# Nanobody substitutions against a DUF3127 domain-containing protein

The target, a DUF3127 domain-containing protein: MDNEIKIKGTVAVLCPLRQGRSKSTGALWQSQVFVLDTGGRFPCKVPIKLFGEAVEKFPLRLGQEVTAYIDLDGREYNGVWYSEIKAWKIEYSTGAAQA

The starting nanobody, numbered sequentially along its chain: EVQLVESGGGLVRAGGSLRLSCAASLRGFHKNDLAVGWFRQDPGKEREFVAAILLYNGKTSYPDSVKGRFTISKDNARNAVYLQMNNLKPEDTAVYYCAVVKLYDNGLDDEFYWGQGTQVTVSS

In silico complex, binder last:
């Protein structure tokens, strides 16, 4: 049984594209954070990262309603645990298409 | 969960070729932030980068010391990554390690999941 995690919301913020090169391998990476506003009675603003090809594969616009399929993960570094939310798929609302 | 199974090492004469294989099980991972790399190490020396491939787009990288002689590739159907080593020289003798490398965009060091290594020995 797969434990897919998804969050539906409206794109409230698009952060700038980030690019760099891995020191270990020379691999070129890119990322972009966007913030979903989940809405409803108790809205949350959830920062979500697109990494690598996902940045190009899943273009986003402010105000767009989407469902982000995410991985929840963390990493310890220098005694501190960091959370990370990465989207591996974006579904666009079918009734919200705007040209 | 990462499981790495390496094969293909051995003894070869200078000028010869070897192909290393790394079967990588990436259960619970999506590939957007992963590379697979080969690294090598002589006793008493630091581990040296040899080749890497980004899993999501297949782009590769190499240091100058092996460029043109070594080729990394992947086979998505077999979940395997290969290192083709041609025109081998005695200085290529080392233990070769496969690794899954998780990339970060926020200043954290890359995170490594290592194989156990396979010996490559190039004789004169």

Every structure and binding outcome here comes from computation rather than experiment.

## Ala52Gln

Is there room for glutamine at Ala52, a CDR2 residue resting against the target's Thr25? Predicted affinity is far lower, and the variant has no reliable modelled placement. The longer side chain may crowd the target's loop.

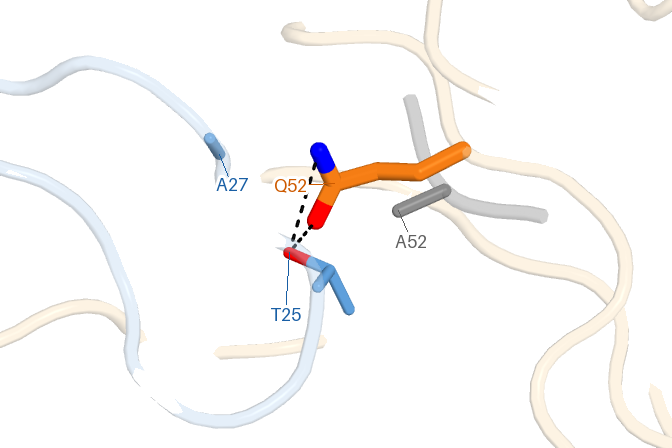
Ala52Gln near the target's Thr25 and Ala27, with the old side chain gray, the new one orange and target residues blue. Each close-up shows one of several predicted models, with close polar atoms joined by dashes; a bond that most other predictions lack is treated as absent in the text.

## Leu103Lys

What happens when lysine replaces Leu103, which lies in CDR3 against the target's Phe51? The substitution is predicted to diminish binding, and the complex becomes uncertain. A charged tip is probably a poor substitute for hydrocarbon beside this ring.

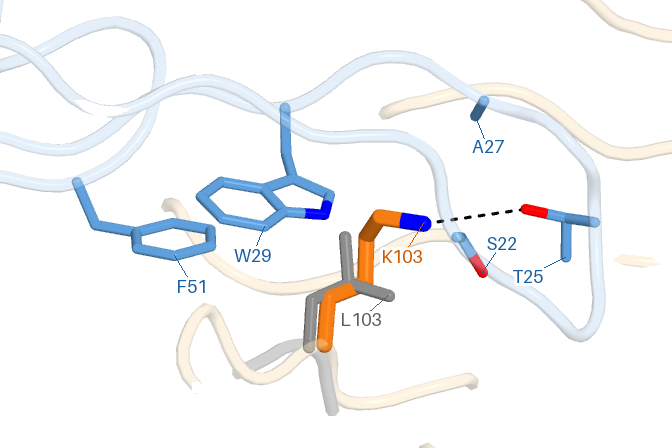
Leu103Lys with the target's Ser22, Thr25, Ala27, Trp29 and Phe51.

## Asp109Pro

CDR3's Asp109 touches the target's Tyr77 and hydrogen-bonds through its backbone to the target's Arg75. How does proline fare here? It is predicted to boost binding, and this variant becomes the working design. Both interactions persist, so the contacts do not explain the gain. Proline may stiffen the loop in a useful shape.

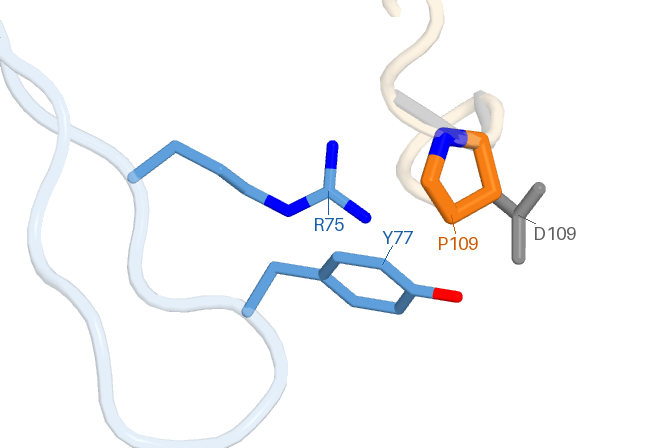
Asp109Pro beside the target's Arg75 and Tyr77.

## Asp33Tyr

Can tyrosine stand in for CDR1's Asp33, which touches the target's Phe51 and forms a salt bridge with its Lys86? The variant is predicted to bind more weakly. Tyr33 reaches both residues, but a neutral ring cannot pair charges with lysine, which likely accounts for the drop.

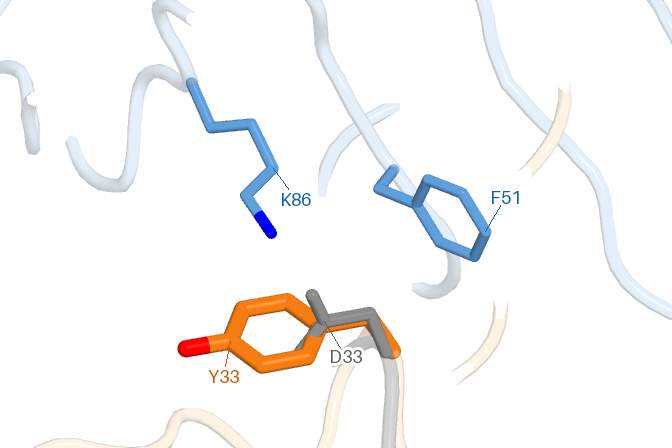
Asp33Tyr with the target's Phe51 and Lys86.

## Leu108Trp and Pro109Leu

In CDR3, Leu108 meets the target's Tyr77 and Tyr82, while Pro109 touches that same Tyr77 and bonds through its backbone to Arg75. What do tryptophan and leucine do in their respective places? The pair is expected to hurt binding. Trp108 adds contact with the target's Arg75, while Leu109 keeps the backbone bond but leaves Tyr77. Losing proline could be the cost, though the two effects cannot be separated.

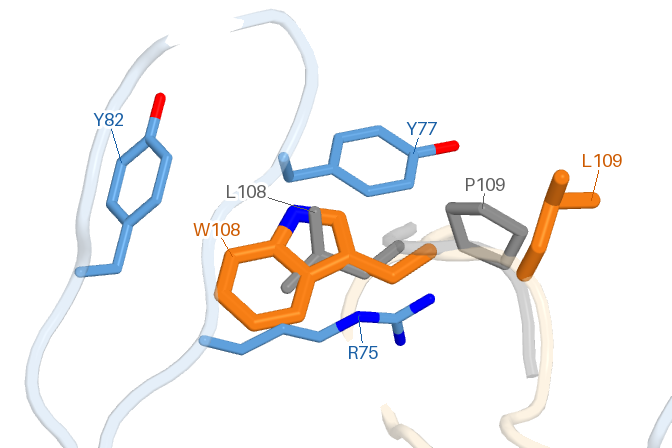
Leu108Trp and Pro109Leu near the target's Arg75, Tyr77 and Tyr82.

## Lys102Phe and Asp110Glu

CDR3's Lys102 forms a salt bridge with the target's Asp73, close to the like-charged Lys86, and Asp110 hydrogen-bonds to the target's Ser22 and Ser24. What if they become phenylalanine and glutamate? Predicted affinity is much lower.

Glu110 still bonds to both serines, but Phe102 finds no lasting partner. The binder's Tyr104 also leaves the target's Glu84, and a new salt bridge from the binder's Glu111 to the target's Arg75 does not compensate. Removing lysine is a plausible cause, though it is not tested alone.

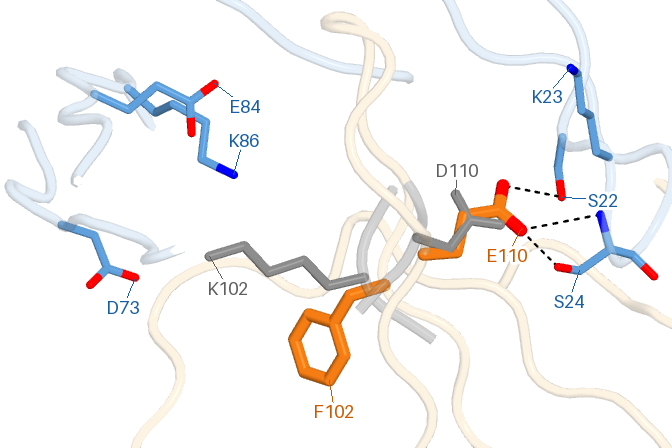
Lys102Phe and Asp110Glu with the target's Ser22, Ser24, Asp73, Glu84 and Lys86.

## Leu103Phe

How does a ring compare with Leu103 against the target's Phe51? Predicted affinity is essentially unchanged, so leucine stays. Phe103 keeps that contact and also reaches the target's Ser22, Ala27 and Trp29, but the binder's Asp105 loses a backbone hydrogen bond to the target's Arg18. Gains and losses may cancel.

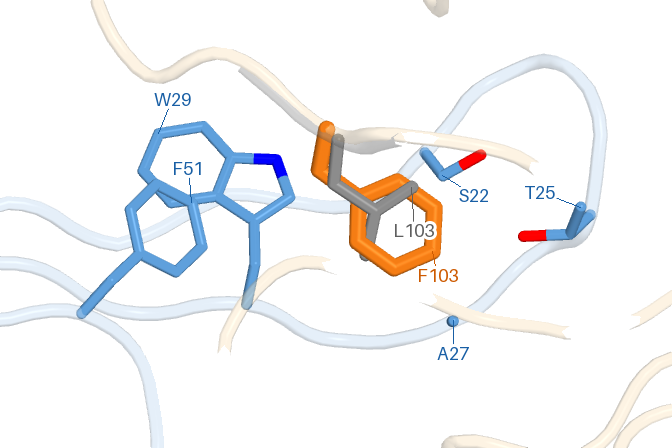
Leu103Phe among the target's Ser22, Thr25, Ala27, Trp29 and Phe51.

## His30Arg and Ser61Asn

CDR1's His30 hydrogen-bonds to the target's Asp71 and leans on its Trp88, while CDR2's Ser61 bonds to the backbone of the target's Thr25. What do arginine at 30 and asparagine at 61 bring? This variant is predicted to bind more tightly and takes over as the working design.

Arg30 stays against Trp88 and forms a salt bridge with Asp71. Asn61 bonds to the backbone of the target's Gly26 instead, and the binder's Asn32 gains contact with the target's Phe51. Charge pairing is an appealing explanation, but either substitution could be responsible.

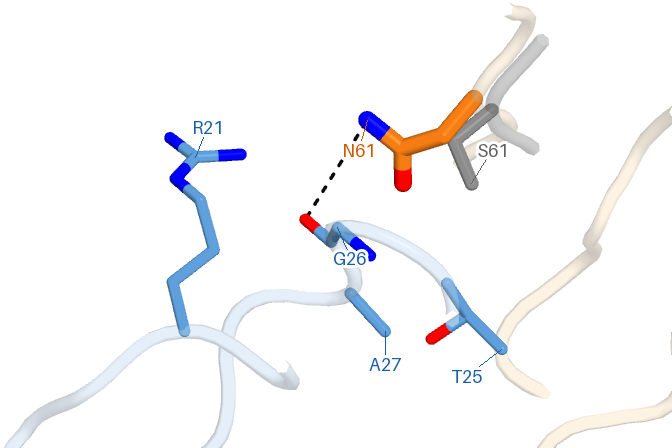
Ser61Asn near the target's Arg21, Thr25, Gly26 and Ala27.

## Arg30Phe and Lys102Asp

Arg30 pairs with the target's Asp71 beside Trp88, and Lys102 with the target's Asp73. What follows from making them phenylalanine and aspartate? Together they are predicted to diminish binding sharply, with no dependable model of the complex. Both positive charges facing these aspartates are gone, and Asp102 may repel its former partner, but each substitution's share is unknown.

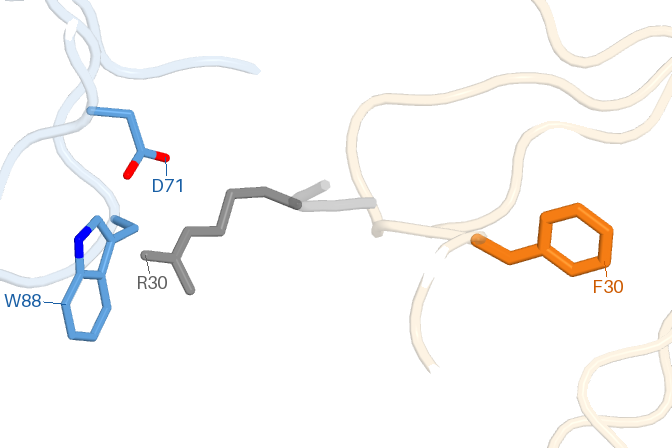
Arg30Phe overlaid on the working design's pose, with the target's Asp71 and Trp88.

## Asn32Asp

CDR1's Asn32 touches the target's Phe51 and hydrogen-bonds to its backbone. Does a negative charge matter here? Predicted affinity stays about level, and asparagine is retained. Asp32 gives up those interactions and sits near the target's like-charged Glu53, which suggests that Asn32 contributes little.

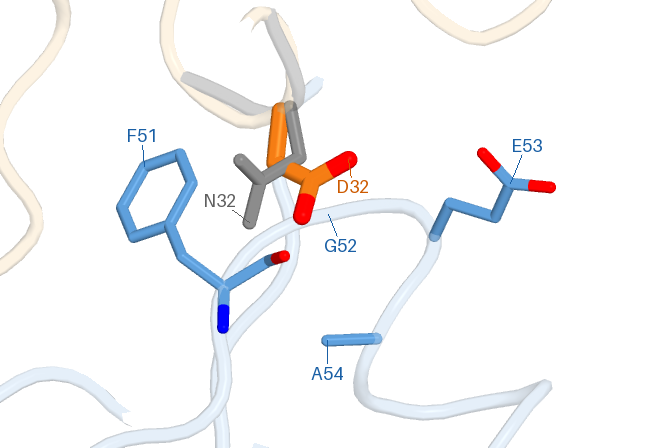
Asn32Asp with the target's Phe51, Gly52, Glu53 and Ala54.

## Leu103Phe with Arg30 and Asn61 in place

Leu103 still lies against the target's Phe51, so how does phenylalanine fare in the updated working design? It is expected neither to help nor to hurt, and is not adopted. The ring again adds the target's Ser22, Ala27 and Trp29, and the binder's Asp105 now gains a salt bridge to the target's Arg18. A longer contact list need not mean higher predicted affinity.

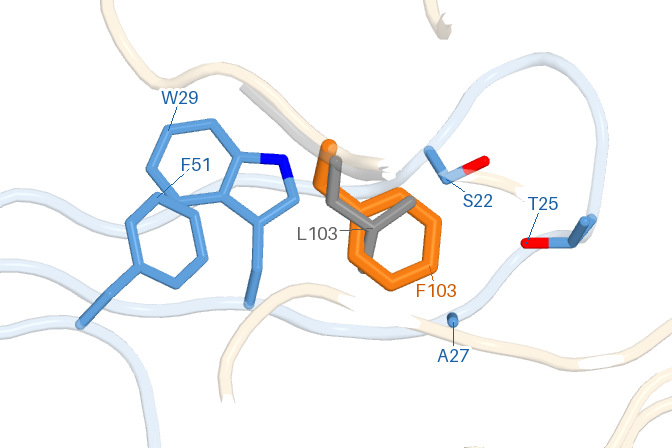
Leu103Phe with the target's Ser22, Thr25, Ala27, Trp29 and Phe51.

## Glu111Tyr

CDR3's Glu111 rests against the target's Arg75 without a salt bridge. What does tyrosine make of this spot? The substitution is expected to help binding and joins the working design. Tyr111 has the same partner, so the contacts alone give no reason. An aromatic face may suit arginine's flat, charged end better than an unpaired glutamate does.

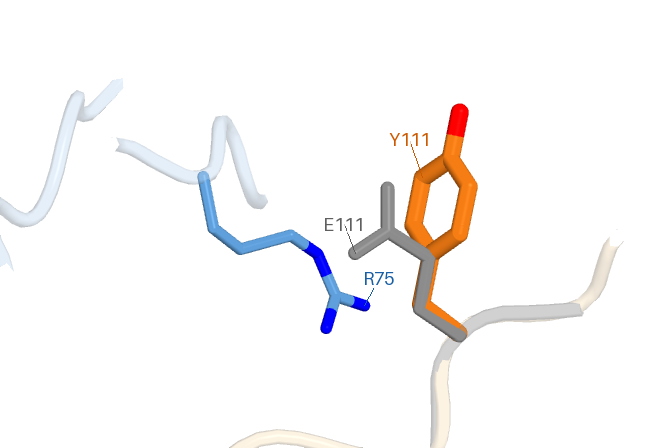
Glu111Tyr beside the target's Arg75.

## Asp105Trp

CDR3's Asp105 nestles among the target's Trp29, Ser31, Lys49 and Phe51. It forms a salt bridge with Lys49, a hydrogen bond with Ser31 and a backbone bond with Arg18. Can tryptophan take its place? The variant is predicted to bind far more weakly. Trp105 touches the same cluster but makes none of those polar bonds, suggesting that filling this site is not enough.

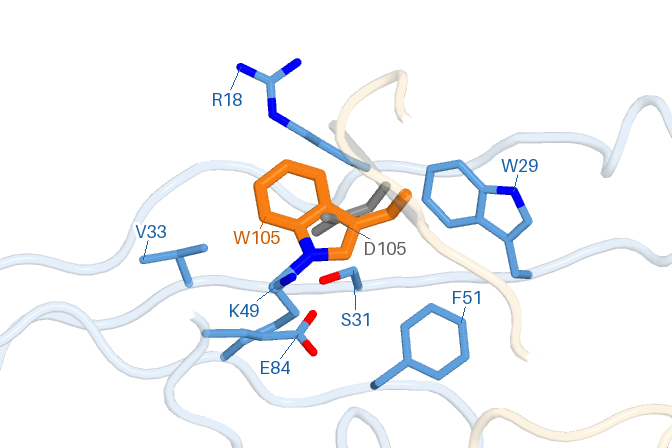
Asp105Trp among the target's Arg18, Trp29, Ser31, Lys49, Phe51 and Glu84.

## Asp33Ala and Leu103Tyr

Asp33 and Leu103 both touch the target's Phe51, and Asp33 also pairs with its Lys86. How do alanine at 33 and tyrosine at 103 perform? Predicted affinity is much lower. Both still meet Phe51, and Tyr103 adds the target's Ser22 and Ala27 and a hydrogen bond to its Thr25. Ala33 loses the salt bridge, a likely cost given Asp33Tyr, although Tyr103 may contribute.

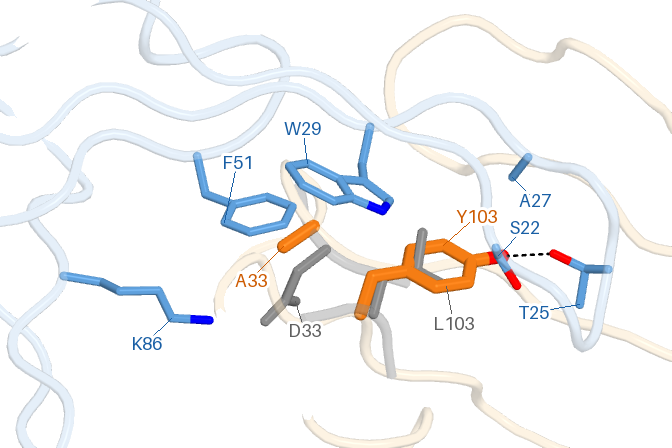
Asp33Ala and Leu103Tyr with the target's Ser22, Thr25, Ala27, Phe51 and Lys86.

## Tyr104Arg

CDR3's Tyr104 lies against the target's Arg75 and Glu84. Is arginine a match for this mixed pair? It is expected to hurt binding badly. Arg104 forms a salt bridge with Glu84 but brings its positive charge close to Arg75. That repulsion, along with losing the ring, probably outweighs the new bond.

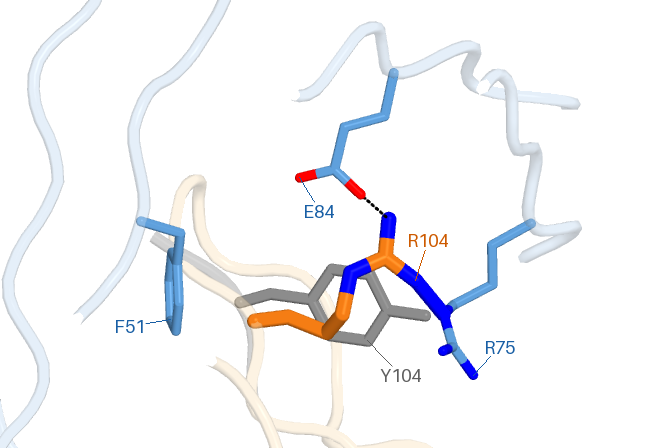
Tyr104Arg near the target's Phe51, Arg75 and Glu84.

## Asp33Phe

What about phenylalanine for Asp33, the partner of the target's Phe51 and Lys86? A large loss of affinity is predicted. Phe33 keeps only the contact with Phe51. Every replacement tried here removes the salt bridge and comes with weaker predicted binding, which points to the charge as the important feature.

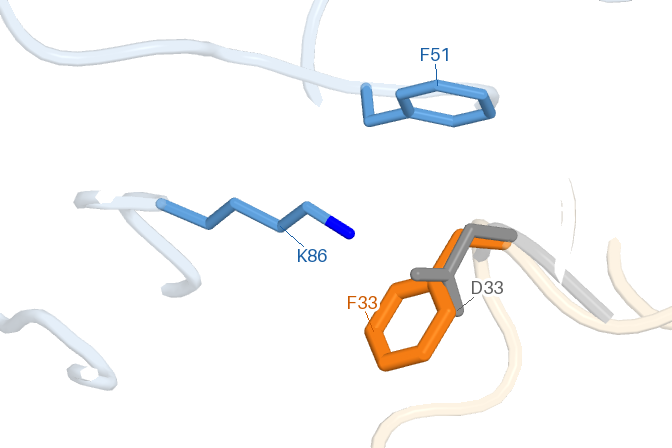
Asp33Phe with the target's Phe51 and Lys86.

## Asp110Tyr

Can tyrosine take over from Asp110, which hydrogen-bonds to the target's Ser22 and Ser24? The substitution is predicted to diminish binding greatly, and the nanobody's placement becomes unreliable. A bulky ring may be unable to reproduce a compact carboxylate's bonds to these serines.

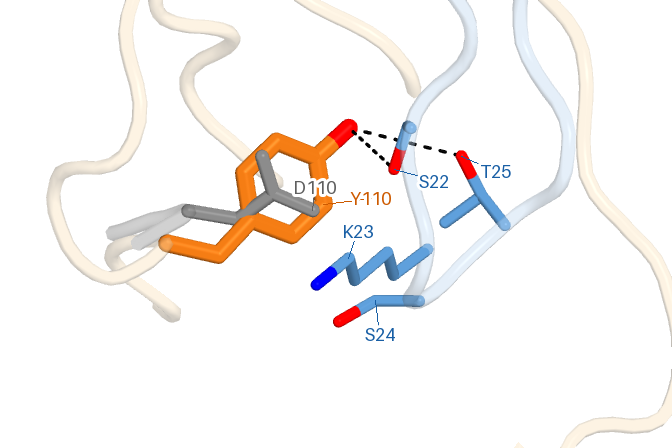
Asp110Tyr near the target's Ser22, Lys23, Ser24 and Thr25.

## Pro109Asp and Tyr111Glu

Pro109 touches the target's Tyr77 and bonds through its backbone to the target's Arg75, which Tyr111 also meets. What happens when both return to their starting residues? The variant is predicted to bind more weakly, so proline and tyrosine stay. The contacts survive, and Asp109 even adds a hydrogen bond to Tyr77. The drop agrees with the earlier single substitutions and may reflect loop shape and packing.

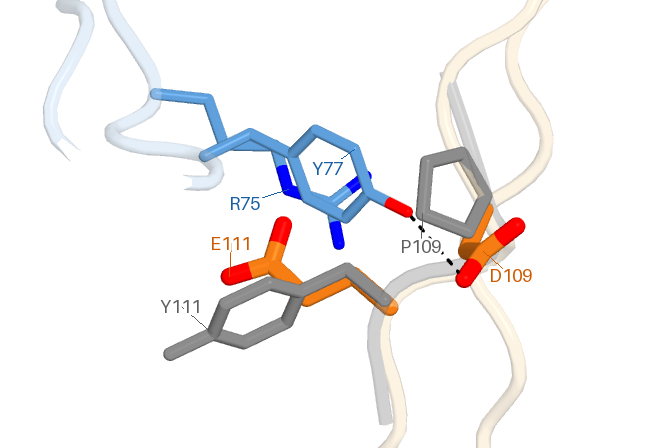
Pro109Asp and Tyr111Glu beside the target's Arg75 and Tyr77.

## The final design

The best design carries His30Arg, Ser61Asn, Asp109Pro and Glu111Tyr. It is predicted to bind far more tightly than the starting nanobody, with a confidently modelled interface.

Its sequence: EVQLVESGGGLVRAGGSLRLSCAASLRGFRKNDLAVGWFRQDPGKEREFVAAILLYNGKTNYPDSVKGRFTISKDNARNAVYLQMNNLKPEDTAVYYCAVVKLYDNGLPDYFYWGQGTQVTVSS

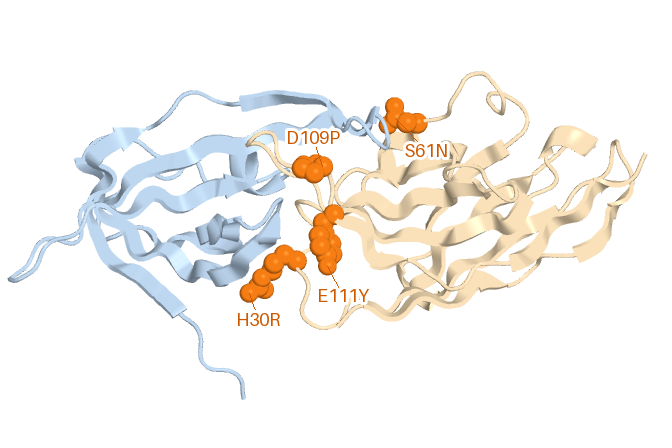
The final complex, with the target pale blue, the binder pale orange and side chains that differ from the start as orange spheres.

## What this target wants

The predictions favor short acidic side chains at binder positions 33, 105 and 110, facing the target's Lys86, its Lys49 and Ser31, and its Ser22 and Ser24, respectively. Aromatic replacements lower predicted affinity at all three. Positive charges appear to suit positions 30 and 102, opposite the target's Asp71 and Asp73, though that evidence comes from paired substitutions, as does the support for Asn61.

Around the target's Arg75 and Tyr77, the predictions favor tyrosine at binder positions 104 and 111 and proline at 109. Position 103 accepts leucine or phenylalanine against the target's Phe51, and position 52 seems best kept small beside the target's Thr25.

The changes to avoid, by these predictions, are lysine at 103, arginine at 104, glutamine at 52, and trading an established salt bridge for more bulk.